A minibinder against the ribonuclease P protein component from Halieaceae

The starting design is a 71-residue minibinder that lies against its target, the ribonuclease P protein component from Halieaceae, using a small sheet and a helix.

Target: MTDSKQDSSFGRHKRLLTKSDYQHVFDNAPFKASSQSFLLLAKPSLGDTSRLGLVIAKKHIKTAVGRNRVKRQARELFRCQKEGALPLDMILLARSGAGSLDTKFIRIAITKMIEKVQTQASRNVSEHRKANASVAD

Starting binder: EPEDIIDYVIPVDNPDDPDEDNELIFRWNKKTKTLTLVDIENASEERAKRLAKQGEDFIPVLAEFMGIEFQ

Predicted complex (target, then binder):
């Protein structure tokens, strides 16, 4: 049928939905990336899947079209993370003026930030395993 | 005034249509450090009433974050 690694049966569950979901990430997020137009916060997911929350500044993105562009790009790039990406709960904040950016610049910025937080998370896992190996030794 | 006011959108799932978001619109006042729910878009009147209660639950979490972010 479909690739069993795809999370199509949990498509709606790839979103942060509740106050508690957002609070979990906002509360001392260990992984961060920032640019002039975006802030990305990330925290290890408690489950096997990554989830995404969006906070979009409306100034200069006053039309539904502009907001939908930012949402669409963020969600597509979030879903298209490389195989082996760690499960992270993420919040992307689009700052004032983000909707005025060309789609290409939006994609570049978000891609770089996702890669940055994934690298931070990978280092964290790597350092934990190295520390555990030393202790167990 | 407009420099002190930023509206933020949080898209949430629409259980009746998975392809269309409901949108919660929050207003952040940077001077008073207050956040209020000011609108709900793309929702029926009945759905908007339920979402308003959910949106009010977000306010303390988002207000705290916005206060930290813009310190």
């Amino acid at each position: 049928m479909t690739d069993s690694k795809q999370d199509s049966s949990f498509g709606r569950h790839k979103r942060l939905l509740t106050k508690s979901d957002y609070q979990h990430v906002f509360d001392n997020a260990p992984f961060k990336a920032s640019s002039q137009s975006f802030l990305l916060l990330a925290k290890p997911s408690l489950g096997d899947t990554s989830r995404l929350g969006l906070v979009i500044a409306k100034k200069h993105i006053k039309t539904a079209v502009g907001r939908n562009r930012v949402k669409r790009q963020a969600r597509e790039l979030f879903r298209c993370q490389k195989e082996g990406a760690l499960p992270l709960d993420m919040i992307l904040l689009a700052r004032s003026g983000a909707g005025s950016l060309d789609t290409k610049f939006i994609r570049i910025a978000i891609t770089k930030m996702i890669e940055k937080v994934q690298t931070q998370a990978s280092r964290n896992v790597s350092e934990h395993r190295k520390a555990n190996a030393s202790v167990a030794d | 005034e407009p420099e002190d006011i930023i509206d933020y959108v949080i898209p949430v799932d629409n259980p009746d249509d998975p392809d269309e978001d409901n949108e919660l619109i929050f207003r952040w006042n940077k001077k008073t450090k207050t956040l209020t729910l000011v609108d709900i878009e793309n929702a029926s009147e009945e759905r908007a009433k339920r979402l308003a209660k959910q949106g009010e639950d977000f306010i303390p979490v988002l207000a705290e974050f916005m206060g930290i972010e813009f310190q």

The binder's first strand runs alongside a target strand, with Asp7 and Val9 making backbone hydrogen bonds to target Lys58 and Ile56. Binder Asp13, Asp21, Glu23 and Glu41 form salt bridges with a basic stretch of the target: Arg15, Lys58, Arg67, Lys71 and Arg75. On the binder's helix, Phe58, Val61, Leu62 and Phe65 cover a largely hydrophobic patch around target Tyr22 and Phe26.

All structures and effects here come from computation, not experiment. Each candidate carries binder mutations made on the template, the best design so far.

As long as Pro18→Thr/Asp57→Asn/Phe65→Tyr is included, the binder is predicted to underperform the template badly. No reliable pose emerges. Binder Phe65 had nestled among target Phe26, Leu39, Leu41 and Leu93, where a hydroxyl could be costly to bury, but the other mutations may also matter.

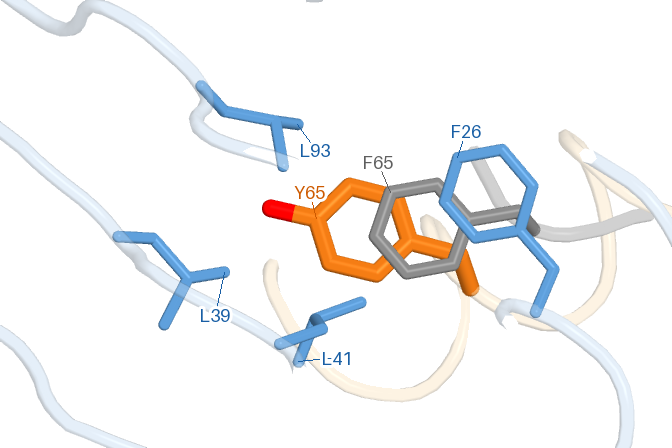
Phe65→Tyr beside target Phe26, Leu39, Leu41 and Leu93, with the old side chain gray, the new one orange and target residues blue. Each close-up shows one of several predicted models, with close polar atoms joined by dashes; the text follows the consensus of the predictions, so the two can differ.

The Glu41→Phe mutant looks like a large step backward in the prediction. The glutamate paired with target Lys58 and Arg67, whereas phenylalanine only grazes Lys58, and some binder helix contacts also disappear. This spot appears to need charge more than bulk.

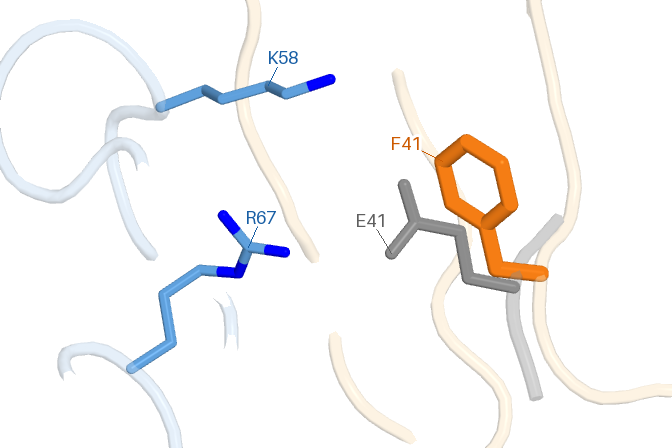
Glu41→Phe beside target Lys58 and Arg67.

Given Glu23→Leu/Asp57→Glu/Val61→Leu, the variant is expected to fall short of the template. Binder position 23 gives up its salt bridges to target Arg67 and Lys71, and position 61 loses target Lys19, which binder Glu57 still touches. The missing charge is a plausible cause, though it is not tested alone.

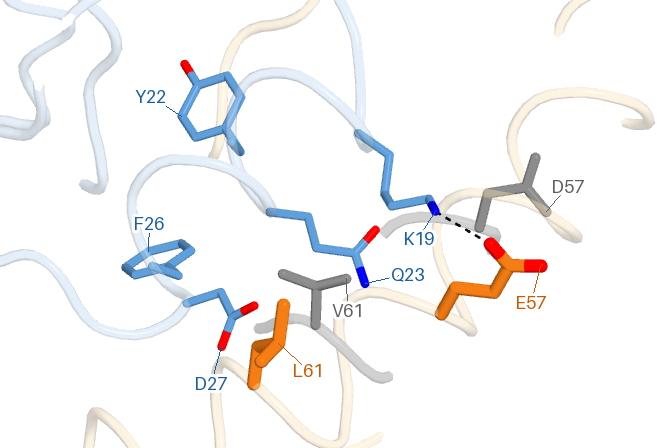
Val61→Leu and Asp57→Glu near target Lys19, Tyr22, Gln23 and Phe26.

With Ile6→Glu, the binder is predicted to track the template closely. The isoleucine only brushed target Ala57 and Ser96. Glutamate adds a hydrogen bond to Ser96, perhaps worth little at an edge where water can compete.

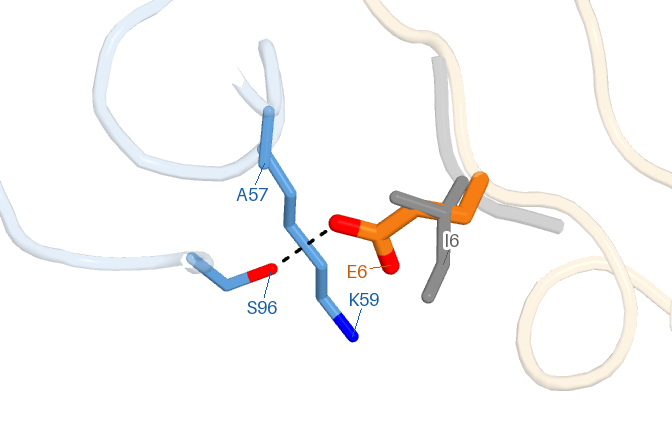
Ile6→Glu beside target Ala57, Lys59 and Ser96.

The Ile6→Glu/Asp7→Glu/Gln54→Glu mutant looks like a step backward in the model. Binder Glu7 keeps the backbone bond to target Lys58 and adds a salt bridge, Glu6 merely skims target Lys59, and binder position 54 still has no lasting partner. The contacts do not explain the decline, but extra acid is evidently no guarantee of improvement.

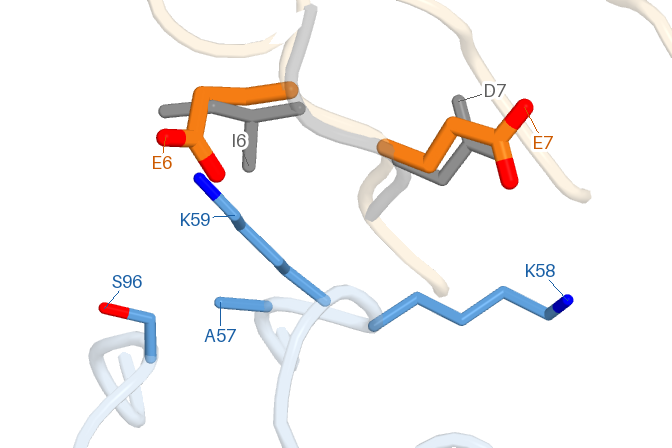
Asp7→Glu and Ile6→Glu near target Ala57, Lys58, Lys59 and Ser96.

Given Ile6→Glu/Tyr8→Val/Ile40→Val, the variant is expected to roughly equal the template. Binder Glu6 bonds to target Ser96, Val8 keeps target Val55 but loses Ala57, and position 40 stays off the interface. The ring at position 8 seems dispensable here, perhaps because valine suits a strand.

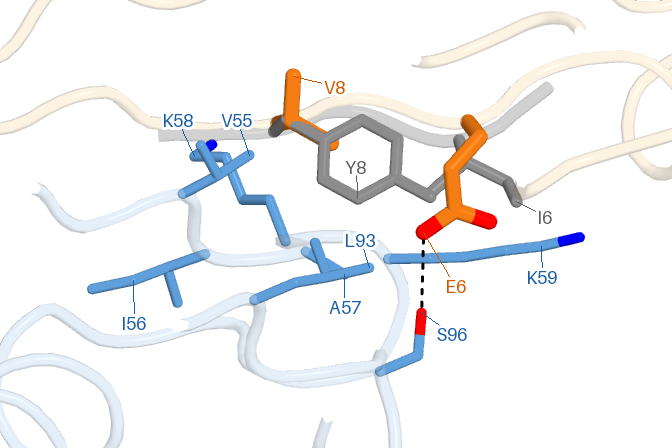
Tyr8→Val and Ile6→Glu near target Val55, Ala57 and Ser96.

As long as Asp13→Pro is included, the binder is predicted to outbind the template. Aspartate formed a salt bridge with target Arg15, while proline rests against target Arg12, Arg15 and Leu17. Broader nonpolar contact, and possibly a stiffer backbone, appear to outweigh the lost charge. This candidate becomes the template.

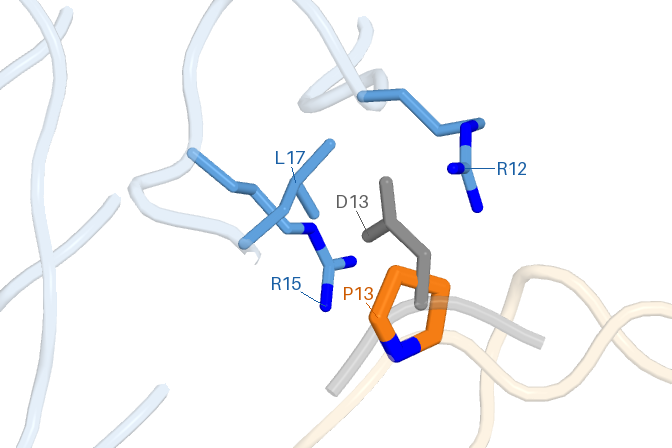
Asp13→Pro beside target Arg12, Arg15 and Leu17.

In the prediction, the Ile10→Leu/Phe58→Gln/Val61→Gln mutant is a major setback. Binder position 10 trades target Val55 for Tyr22, position 58 retains only target Lys19, and position 61 hydrogen-bonds to target Gln23 but leaves Lys19 and Phe26. Polar amides probably make poor covers for this aromatic patch.

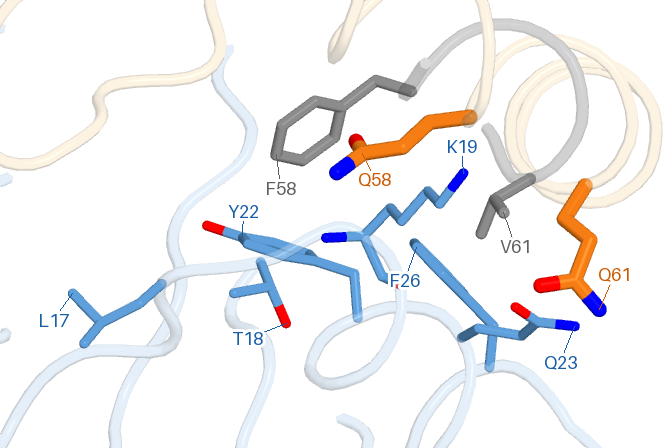
Phe58→Gln and Val61→Gln near target Lys19, Tyr22, Gln23 and Phe26.

Given Ile10→Val/Glu23→Lys/Phe58→Tyr, the variant is expected to fall far short of the template. The pose shifts, and although binder Val10 still meets target Val55, neither Lys23 nor Tyr58 holds a contact. Lysine would likely be repelled by target Arg67 and Lys71, the glutamate's former partners, though the tyrosine may contribute too.

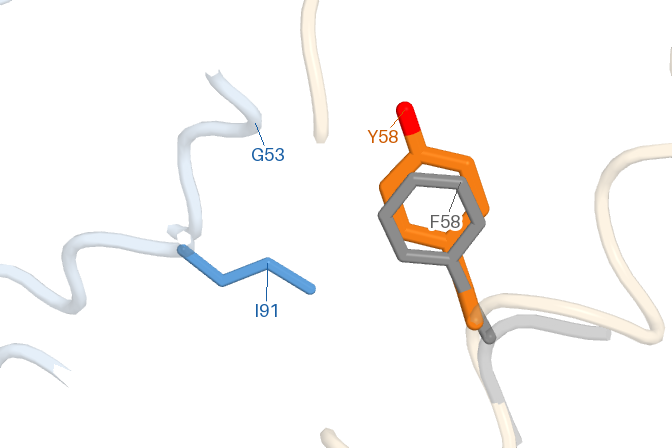
Phe58→Tyr near target Gly53 and Ile91, with the old binder laid onto the new pose.

With Asp21→Tyr/Glu23→Phe/Phe65→Tyr, the binder is predicted to bind much less well than the template. The model finds no trustworthy placement. The acids that engaged target Arg15, Arg67, Lys71 and Arg75 are gone, and binder position 65 again carries a hydroxyl. Either could be damaging.

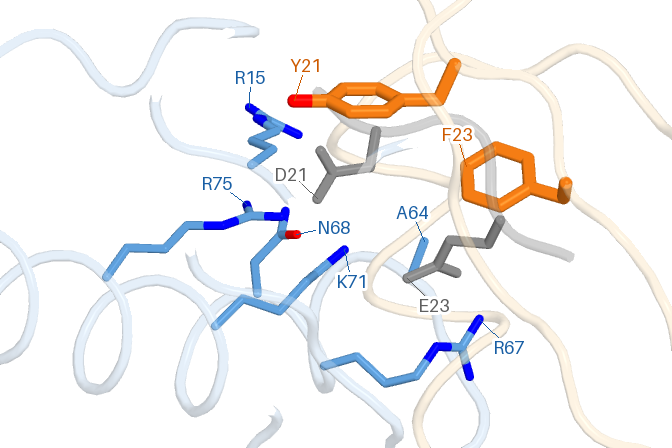
Asp21→Tyr and Glu23→Phe near target Arg15, Arg67, Lys71 and Arg75, with the variant laid onto the earlier design's pose.

Ile6→Glu, now on the Pro13 template, looks like a wash in the model. A glancing contact with target Ser96 again becomes a hydrogen bond without clear benefit.

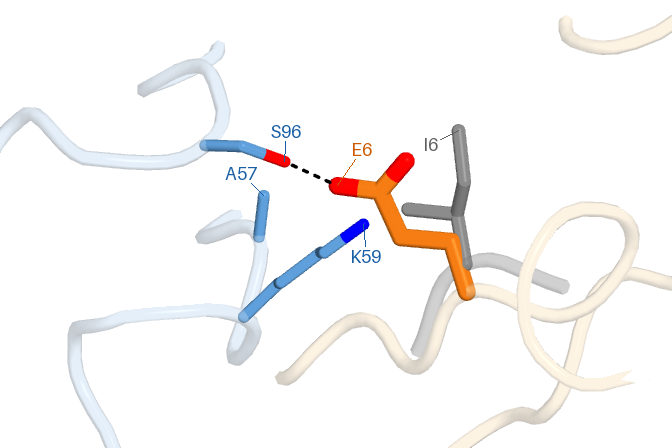
Ile6→Glu beside target Ala57, Lys59 and Ser96.

Given Asp7→Trp/Phe58→Asn/Glu69→Phe, the variant is expected to trail the template by a wide margin. It has no dependable pose. In the template, these binder positions respectively pair with target Lys58, cover target Tyr22 and bridge to target Arg95. All change character at once, so the cause cannot be singled out.

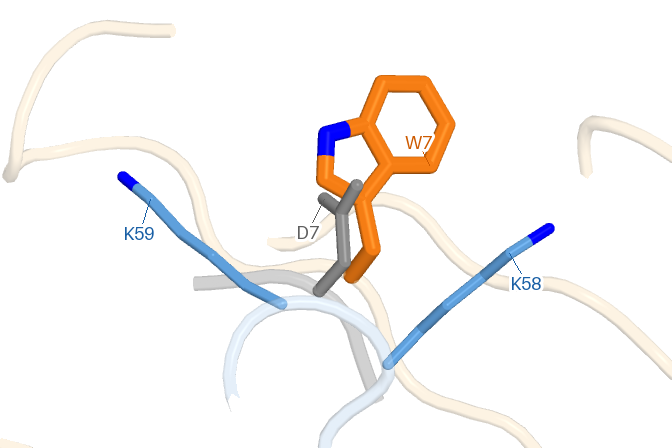
Asp7→Trp beside target Lys58 and Lys59.

As long as Pro13→Glu/Asn42→Glu/Phe65→Gly is included, the binder is predicted to underperform the template severely. It docks differently, with binder Glu13 bridging to target Arg15 and Arg75, while Glu42 and Gly65 engage nothing steadily. Glycine removes a hydrophobic anchor and tends to loosen helices, which new salt bridges may be unable to offset.

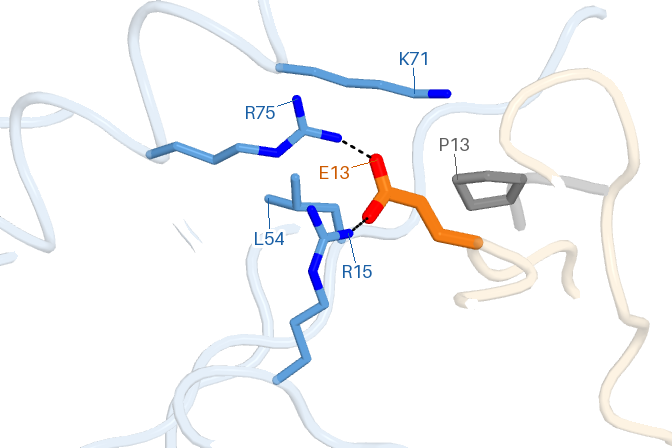
Pro13→Glu near target Arg15, Leu54, Lys71 and Arg75, with the old binder laid onto the new pose.

Honestly, the Ile6→Glu/Ile25→Val/Asp57→Glu mutant looks like an improvement in the prediction. Binder Glu6 bonds to target Ser96, positions 25 and 57 keep their contacts with target Lys58 and Lys19, and binder Ile10 now reaches target Tyr22. Ile6→Glu was neutral alone, so the gain presumably needs at least one companion; glutamate does suit a helix better than aspartate. All three mutations enter the template.

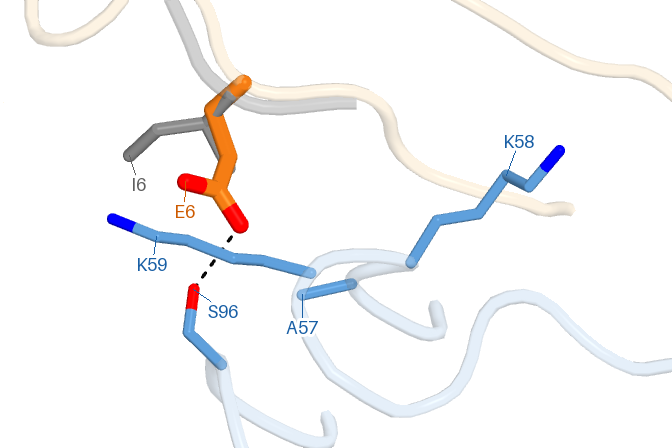
Ile6→Glu beside target Ala57, Lys58, Lys59 and Ser96.

Given Phe58→Met, the variant is expected to match the template. Methionine loses target Thr18 but still covers Lys19 and Tyr22, although binder Ile10 and Glu57 also shed contacts. A flexible nonpolar chain can apparently stand in for the ring.

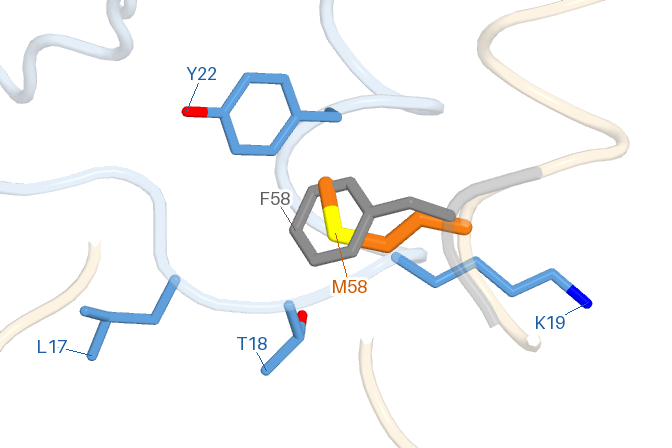
Phe58→Met beside target Leu17, Thr18, Lys19 and Tyr22.

With Gln54→Lys/Phe58→Met/Gly67→Arg, the binder is predicted to outbind the template. Binder position 54 swaps a hydrogen bond to the backbone of target Leu17 for a light touch, Met58 covers target Lys19 and Tyr22, and binder Arg67 has no steady partner. These contacts do not account for the gain. Methionine alone was neutral, and replacing glycine might steady the helix, but that is untested. The whole set is kept.

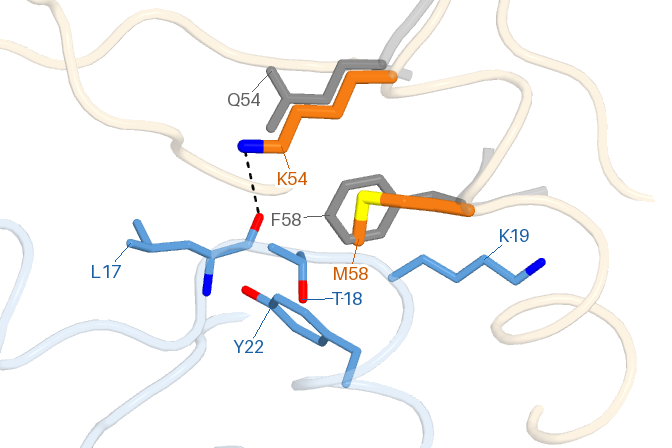
Phe58→Met and Gln54→Lys near target Leu17, Thr18, Lys19 and Tyr22.

That candidate is the best overall, carrying Ile6→Glu/Asp13→Pro/Ile25→Val/Gln54→Lys/Asp57→Glu/Phe58→Met/Gly67→Arg. It has a confidently modelled interface and is predicted to bind far better than the starting design.

Final binder: EPEDIEDYVIPVPNPDDPDEDNELVFRWNKKTKTLTLVDIENASEERAKRLAKKGEEMIPVLAEFMRIEFQ

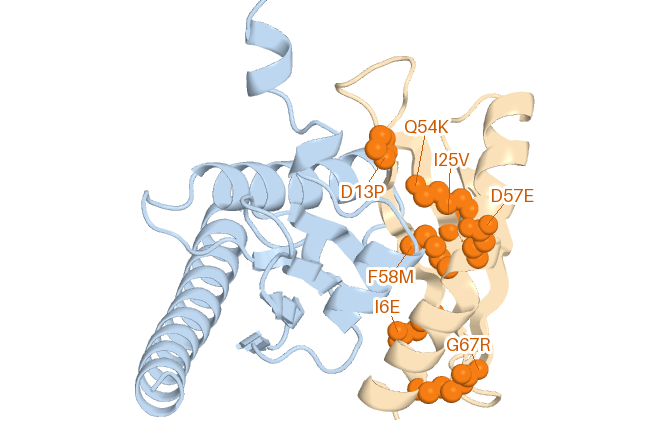
The final complex, with the target pale blue, the binder pale orange and side chains that differ from the start as orange spheres.

Against this target, the predictions favor a binder that keeps its strand pairing through positions 7 and 9, with nonpolar side chains along target Val55 and proline at 13 against target Arg12, Arg15 and Leu17. They favor acids at binder positions 21, 23 and 41, facing the target's arginines and lysines, with the most direct evidence at 41. On the binder's helix, they favor phenylalanine or methionine at 58, with Val61, Leu62 and Phe65 covering target Phe26 and its surroundings.

The predictions disfavor replacing those acids with hydrophobic or basic residues, adding polar groups to that helix face, and putting glycine at 65, though most of this evidence comes from combined mutations. An added hydrogen bond or salt bridge is not enough to expect tighter binding.